Mutating an antibody Fv against a dirigent protein

The target is a dirigent protein from Selaginella moellendorffii.

Target sequence (residues cited without a prefix): MVSSASQEPKRPSSVSFYMHDTLQNKTHPWTDTAVEVAGPHHNLTGLGFGKIIVFNDSLTDGPSLASSKVVGKGQGVYIYDHTQAGVAFNALLLFSALIETGEYNGTINFMGADVILAPSRDISVVGGTGDFEMARGIATITTHSIDGDTFIVLFKIKLIYW

Starting Fv (heavy chain H: and light chain L:, each numbered sequentially): VH: EVQLVESGGGLVQPGGSLRLSCAASGFTIGDYDMSWVRQAPGKGPEWVANIEDDNGKTHYVDSVKGRFTISRDNAKNSLYLQMNSLRAEDTAVYYCARTHSMLNAFEYWGQGTLVTVSS VL: DIQMTQSPSSLSASVGDRVTVTCRASEFISELLNWYQQKPGKAPKVLIYAASVLRSGVPSRFSGSGSGTDFTLTISSLQPEDFATYYCQQGYSYPWTFGQGTKLEIK

Predicted starting complex, target first:
Amino acid sequence: MVSSASQEPKRPSSVSFYMHDTLQNKTHPWTDTAVEVAGPHHNLTGLGFGKIIVFNDSLTDGPSLASSKVVGKGQGVYIYDHTQAGVAFNALLLFSALIETGEYNGTINFMGADVILAPSRDISVVGGTGDFEMARGIATITTHSIDGDTFIVLFKIKLIYW
Amino acid sequence: EVQLVESGGGLVQPGGSLRLSCAASGFTIGDYDMSWVRQAPGKGPEWVANIEDDNGKTHYVDSVKGRFTISRDNAKNSLYLQMNSLRAEDTAVYYCARTHSMLNAFEYWGQGTLVTVSS
Amino acid sequence: DIQMTQSPSSLSASVGDRVTVTCRASEFISELLNWYQQKPGKAPKVLIYAASVLRSGVPSRFSGSGSGTDFTLTISSLQPEDFATYYCQQGYSYPWTFGQGTKLEIK
């Protein structure tokens, strides 16, 4: 329960959502939520060093985009920045989650190294606005499934506040 | 709906040639990495060749280099494998496959066409 | 070339059993290991991408794990439709290579 003072941000201690990232659907390119804006197109030996991807992904409360409630948008960039083959698709992930659930509204800002193919990886919450004002924390990221050109990624976020 | 249909298999003598075709529907073939994968009777699959979507660059398993040529015709939405100087060890079911460019997985396969190289 | 070795070559199990298949790469392949199911007379179909990520629509009783050189496919509660041959395949470096297969027979 948010404080009875009634004008403060709700500041929930945890949030979770599924992010739907679609890249390179050349048959239906209007379904892409992510676009490569720089770097090599083809992935050499599992590396993508130098690629910069800008995205605007739907956030949902379940893994199916078609049957789940949209709870916001994830907007930002990932930059493939590691050359070692053992960390293929390692990227700096920098984005904001715009959360609009009706219960709480605001943004959560993320930054960190995303080892995309690892089963589980953590990135930092570096800020927030609205109901997430002054947020800090950890987002644990797992790749839930792959549906054609779409990666369905679960975020479980533990929040603390300044 | 993605479909891949191979044709052109058959019986051929050693040293002979065959051209395999793969008709794609439900997607534009030039927009995706495409591969040929073969499977000899009683054996596991073997990747044979691919053609990349962006630059048309091709790669081959060493045992077929210089003998096989992968190509595509975007106007006909079709993939081809020209097989020359065939050997008994080329006997297999040949599959056309759409290849995931990030994961290098064979996400969609045809039903295959049998190539038998025998005297 | 990277050699993929599967174990066991075959196994028999009953409906409801937990089944585990292993795959070992001769060199480091990160997580770029895909698992396929093949039924008689049919083409293989991919079940798992990148060691652990299920293809959409694959039942949750299938799971994969591993990184580097050692990988595992698990079926937590075997169903009659799961009898098939299972293959691993590395997508890390050319030539992309498959394991020799594991034939799963239902008792």

All structures and binding outcomes here are computed predictions, not laboratory measurements.

The first mutant, L:p.Ser30Asp in CDR-L1, is predicted to bind more weakly than its parent, the starting Fv. L:Ser30 rests against the target's Gly86 and hydrogen-bonds to its backbone. Aspartate lacks serine's hydroxyl donor, which may matter, but the mutant cannot be placed reliably enough to tell. The parent stays.

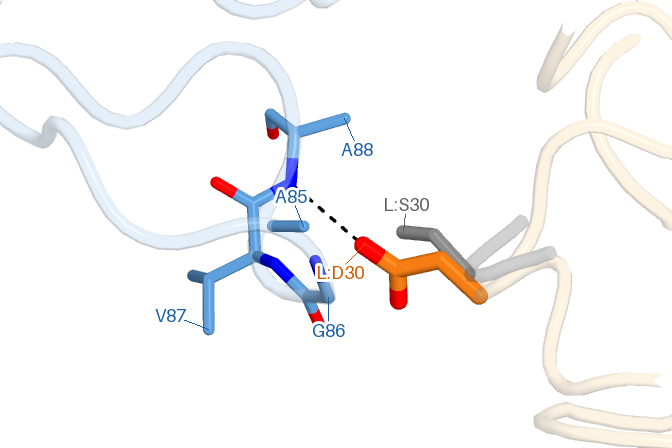
L:p.Ser30Asp beside target residues Ala85 to Ala88, with the old side chain gray, the new one orange and the target's residues blue. Throughout, dashed lines are the polar contacts of just the one model drawn; the text goes by what most predictions agree on, which may be fewer bonds.

H:p.Met102Asp/L:p.Arg55Gly is strongly disfavored by the calculation and is dropped. In CDR-H3, H:Met102 lies against Phe89 and Phe151, whereas L:Arg55 in CDR-L2 only grazes Ile146. Putting a charge against aromatic rings is plausibly costly, and glycine may loosen the loop. No dependable structure emerges, and the two effects cannot be separated.

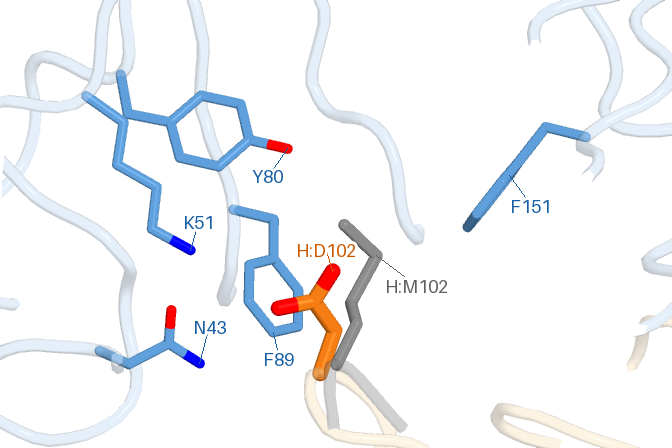
H:p.Met102Asp with target residues including Tyr80, Phe89 and Phe151.

L:p.Ser52Val/L:p.Arg55Phe is much less likely to bind, by the model, so the parent remains. These CDR-L2 residues originally just brush Pro119 and Ile146, respectively. Such faint contacts do not explain the loss, and the mutant's placement is uncertain.

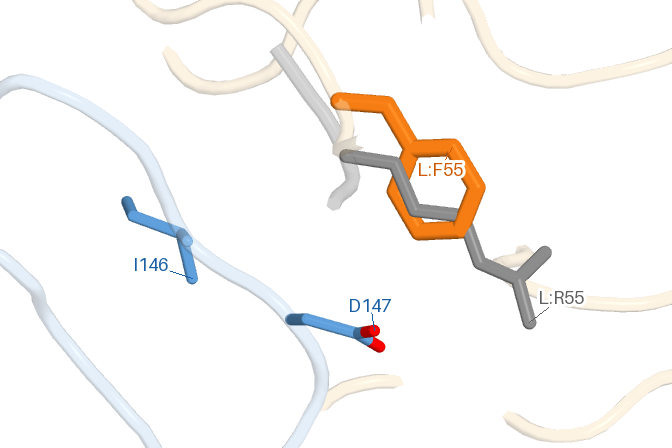
L:p.Arg55Phe near target Ile146 and Asp147.

The mutant H:p.Asp54Gln/L:p.Tyr49Asp/L:p.Tyr92Ile is predicted to bind far more weakly and is discarded. In the parent, H:Asp54 in CDR-H2 meets His41, framework L:Tyr49 covers Ile146, and L:Tyr92 in CDR-L3 skims Ala85 and Gly86. Aspartate seems a poor partner for isoleucine, but with three mutations and no trustworthy structure, the cause stays open.

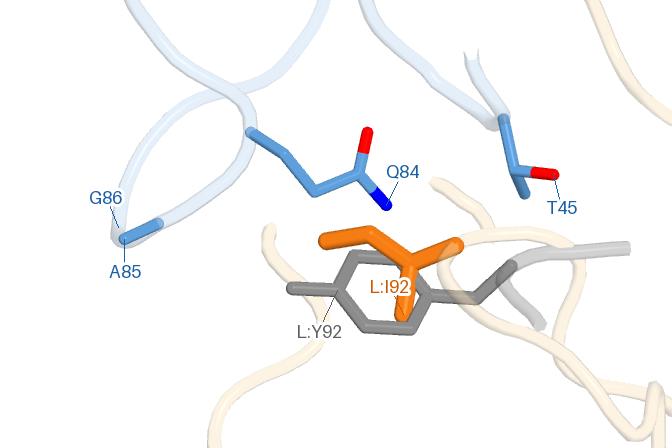
L:p.Tyr92Ile with target Thr45, Gln84, Ala85 and Gly86.

L:p.Glu31Tyr/L:p.Leu54Phe is predicted to bind more tightly and becomes the parent. In CDR-L1, L:Glu31 hardly reaches Gly86 and Leu117, while tyrosine settles against Leu117, Ala118 and Pro119, a nonpolar patch suited to a ring. In CDR-L2, L:Phe54 keeps leucine's backbone hydrogen bond with Ile146, adds another with His144 and leans on Ser145. H:Asp31 also gains a bond to the Thr27 backbone. Either mutation could be responsible.

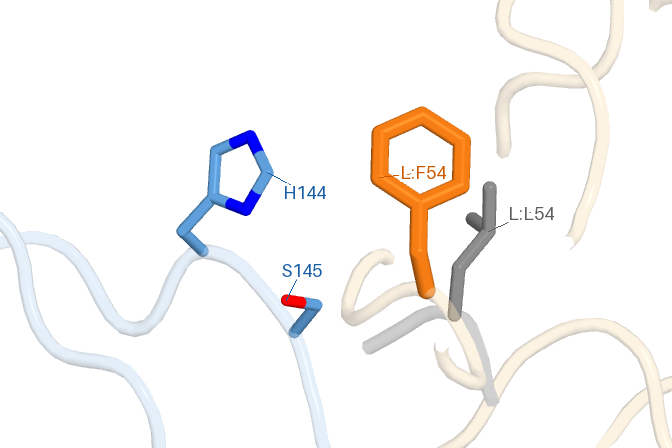
L:p.Leu54Phe beside target His144 and Ser145.

The calculation finds little difference for H:p.Asp31Tyr/H:p.His100Leu, which is not kept. Tyrosine at H:31 in CDR-H1 still touches Lys26 but loses aspartate's bond to the Thr27 backbone. In CDR-H3, H:100 trades contact with Phe151 for a glancing one with Ile146. Neither lost contact appears essential here.

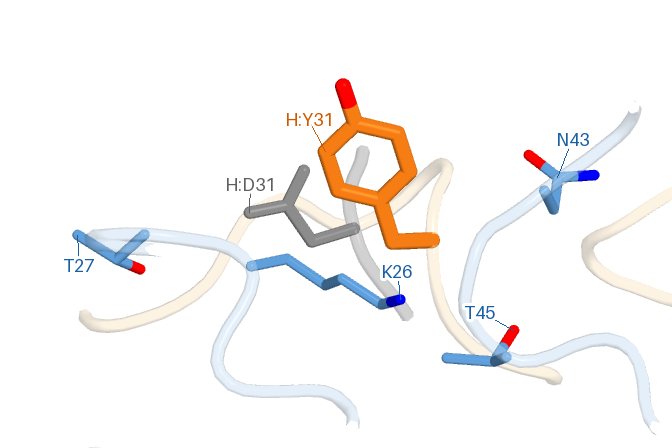
H:p.Asp31Tyr with target Lys26, Thr27, Asn43 and Thr45.

With H:p.Asp53Gln/L:p.Ser52Leu/L:p.Val53Arg, binding is much less likely, by the model, and the parent stands. H:Asp53 in CDR-H2 hydrogen-bonds to His42, L:Ser52 grazes Pro119, and L:Val53 nestles against Thr143, Ser145 and Ile146. A long, charged arginine may fit that strand poorly, though the mutant has no reliable placement and no mutation is isolated.

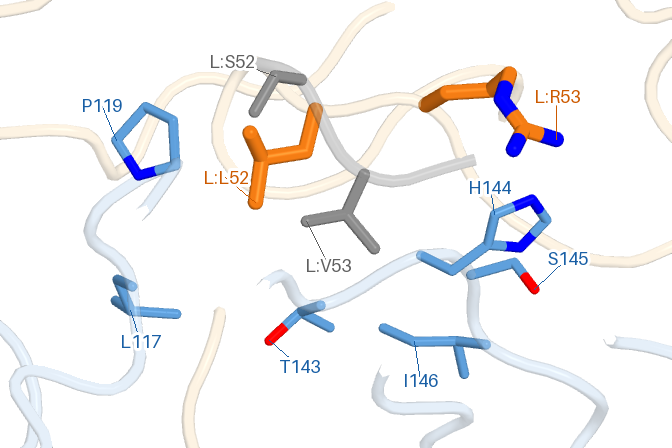
L:p.Val53Arg/L:p.Ser52Leu laid onto the parent's pose, near target Leu117, Pro119 and Thr143 to Ile146.

L:p.Phe54Pro is favored by the calculation and is carried forward. Proline retains the backbone bond with Ile146 but gives up the His144 bond and the Ser145 contact, so contacts do not explain the gain. Its ring restricts the backbone and may hold CDR-L2 in a shape that suits the target strand.

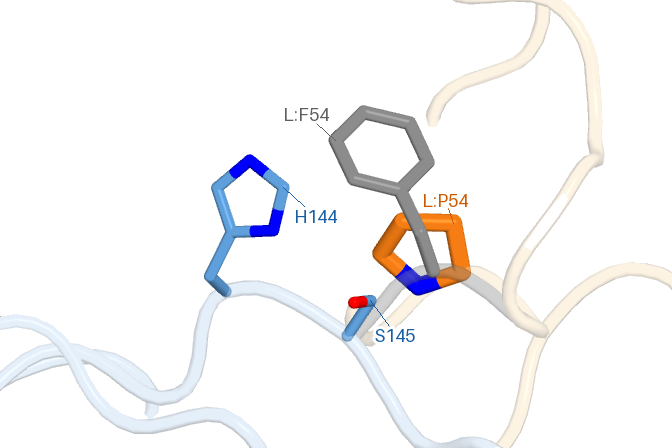
L:p.Phe54Pro next to target His144 and Ser145.

H:p.Tyr32Lys/H:p.Glu107Asp/L:p.Ser30Asp is more likely to bind, by the model, and takes over as parent. In CDR-H1, H:Lys32 forms a salt bridge with Asp149, replacing tyrosine's hydrogen bond and packing. In CDR-H3, H:Glu107 sits near that same negative charge, and the shorter aspartate withdraws, possibly easing repulsion. L:30 touches Gly86 only lightly before and after, with aspartate also brushing Val87. A mutation disfavored alone in the starting Fv is thus tolerated in this setting.

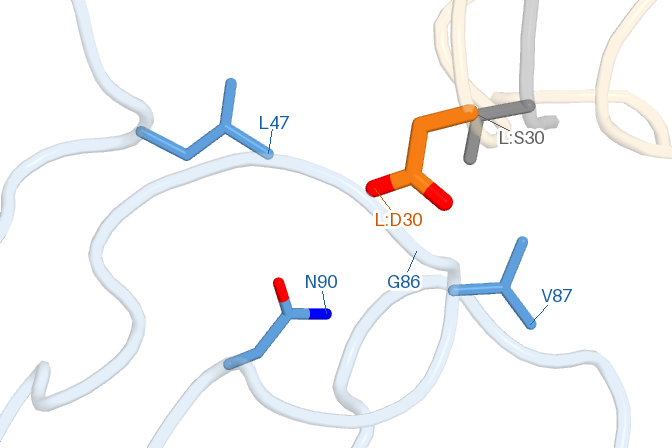
L:p.Ser30Asp with target Leu47, Gly86, Val87 and Asn90.

The reversion H:p.Lys32Tyr leaves predicted binding about the same, so lysine stays. Tyrosine again hydrogen-bonds to Asp149 and lies against it, apparently serving as well as the salt bridge. This suggests that the preceding gain owes more to H:Asp107, L:Asp30 or both.

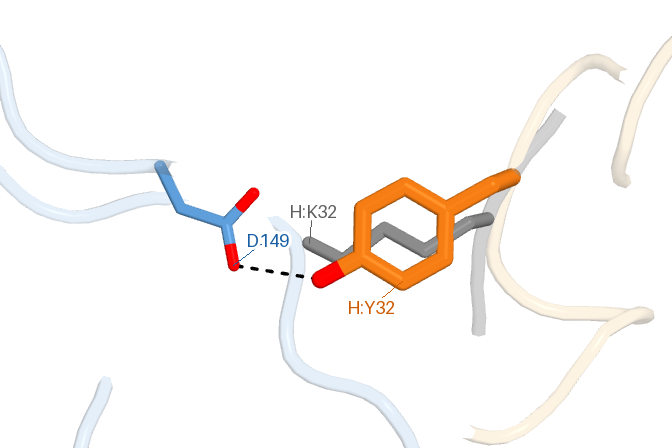
H:p.Lys32Tyr beside target Asp149.

The calculation favors H:p.Lys32Tyr/L:p.Val53Ile/L:p.Gly91Glu, making it the new parent. H:Tyr32 again replaces the salt bridge with a hydrogen bond. L:Ile53 brings an extra carbon to valine's contacts with Thr143, Ser145 and Ile146, and L:Glu91 in CDR-L3 just reaches Thr45, where glycine has no steady contact. The Fv shifts: H:His100 meets Ile146 and bonds to the Gly148 backbone, and H:Ser101 bonds to Asp149. Meanwhile, H:Asp54 loses its packing on His41 and H:Arg98 its salt bridge with Asp149. Since the reversion alone is neutral, the light-chain pair probably drives the gain.

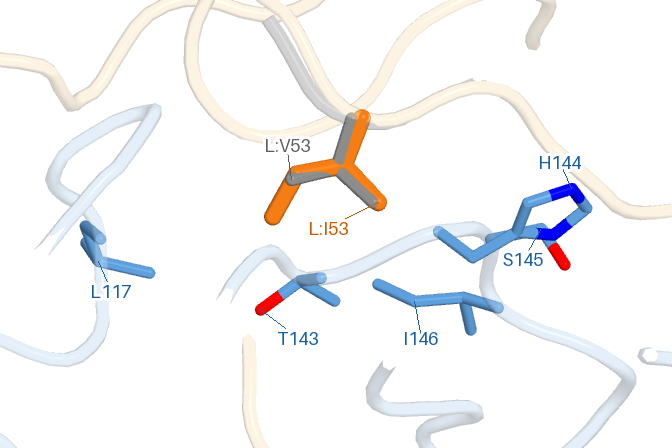
L:p.Val53Ile with target Leu117 and Thr143 to Ile146.

L:p.Tyr49Gly is predicted to bind far more weakly and is rejected. Removing the ring eliminates this framework position's contact with Ile146. Elsewhere, H:Asn104 leaves Leu44, the CDR-L1 contacts around Gly86 and Val87 rearrange, and H:Asp54 returns to His41. This single mutation suggests that covering the hydrophobic Ile146 helps seat the whole Fv.

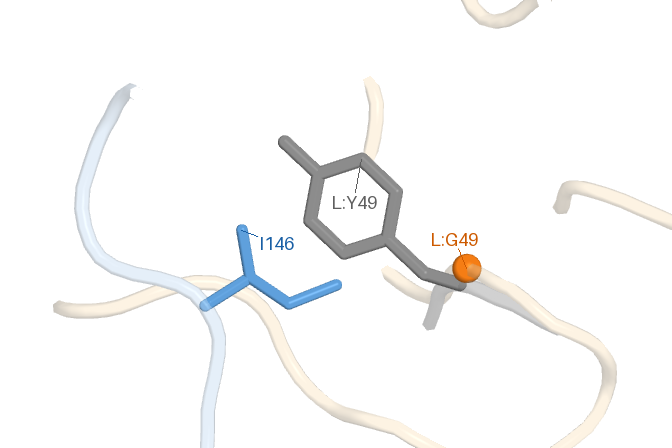
L:p.Tyr49Gly beside target Ile146.

L:p.Asp30Asn/L:p.Pro54Gln/L:p.Ser56Arg is disfavored by the calculation, leaving the parent in place. L:Asn30 exchanges contact with Val87 for packing and a backbone bond at Gly86. L:Gln54 keeps the Ile146 bond but loses the contacts that proline makes with His144 and Ser145 in this parent. L:Arg56 in CDR-L2 repeats serine's contacts with Ile146 and Asp147 without forming a salt bridge. Losing proline is one possible cause.

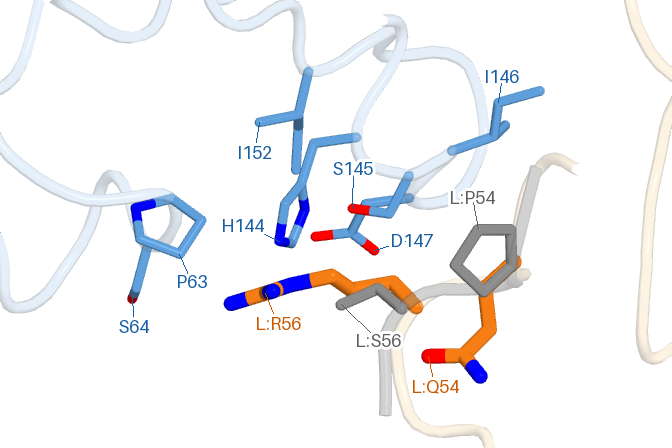
L:p.Ser56Arg/L:p.Pro54Gln with target residues including His144 to Asp147.

The triple reversion L:p.Tyr31Glu/L:p.Ile53Val/L:p.Pro54Leu is much less likely to bind, by the model, and is set aside. L:Glu31 only skims Leu117 and Pro119, L:Val53 keeps the same partners, and L:Leu54 holds the Ile146 bond but releases His144 and Ser145. H:Asn104, L:Tyr94 and L:Trp96 all lose Leu44. The three parental residues appear to matter as a group, although their shares are unknown.

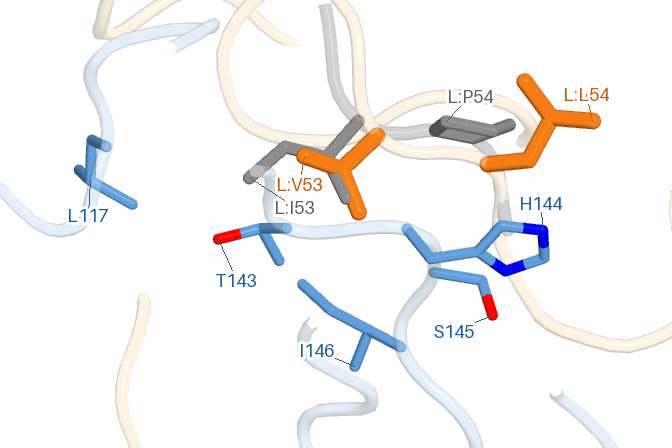
L:p.Ile53Val/L:p.Pro54Leu with target Leu117 and Thr143 to Ile146.

For H:p.Asp31Tyr/H:p.Asp54Glu, predicted binding is essentially unchanged, and the parent is retained. H:Tyr31 keeps Lys26 but forfeits hydrogen bonding to Thr27, while H:54 moves its faint contacts from His41 and His42 to Lys26 and Asn43. The H:Asp53 salt bridge with Lys26 and some packing on Leu44 also disappear. The contacts do not show why these losses are tolerated.

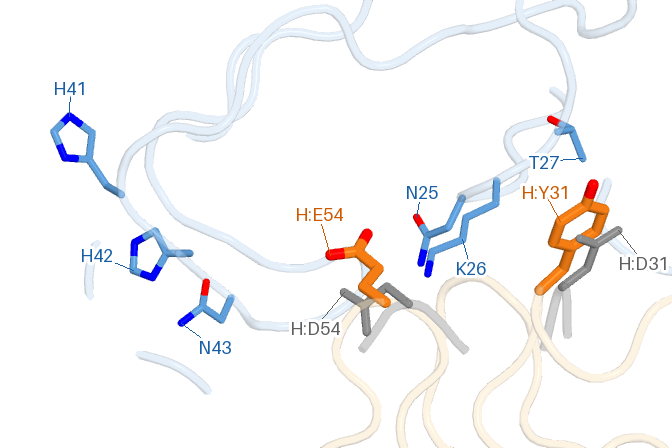
H:p.Asp31Tyr/H:p.Asp54Glu near target Asn25 to Thr27 and His41 to Asn43.

The best design overall carries H:p.Glu107Asp/L:p.Ser30Asp/L:p.Glu31Tyr/L:p.Val53Ile/L:p.Leu54Pro/L:p.Gly91Glu. It is predicted to bind far more tightly than the starting Fv, with a confidently modelled interface.

Final Fv: VH: EVQLVESGGGLVQPGGSLRLSCAASGFTIGDYDMSWVRQAPGKGPEWVANIEDDNGKTHYVDSVKGRFTISRDNAKNSLYLQMNSLRAEDTAVYYCARTHSMLNAFDYWGQGTLVTVSS VL: DIQMTQSPSSLSASVGDRVTVTCRASEFIDYLLNWYQQKPGKAPKVLIYAASIPRSGVPSRFSGSGSGTDFTLTISSLQPEDFATYYCQQEYSYPWTFGQGTKLEIK

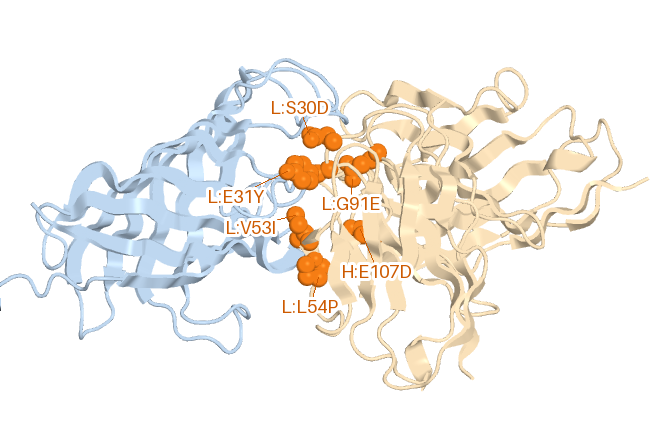
The final complex, with the target pale blue, the Fv pale orange and side chains that differ from the start as orange spheres.

The predictions favor a binder that grips the target strand from Thr143 to Asp147. That means an aromatic ring at L:49 over Ile146, a branched hydrophobic residue at L:53, proline at L:54, and backbone hydrogen bonds from L:54 and L:56 to Ile146. Positions L:49 and L:54 have the clearest evidence, each being tested alone. The favored design also lays L:Tyr31 across Leu117 to Pro119, sets nonpolar H:Met102 and H:Leu103 against Phe151, and surrounds Leu44 with H:Asn104, L:Tyr94 and L:Trp96. Asp149 accepts either tyrosine or lysine at H:32, while H:31, facing Lys26 and Thr27, appears forgiving.

The calculations argue against stripping the side chain from L:49. More tentatively, because these mutations come in combinations, they discourage charges at L:49, L:53 or H:102, replacing L:Arg55, enlarging L:Ser52, and a long acidic side chain at H:107 near Asp149.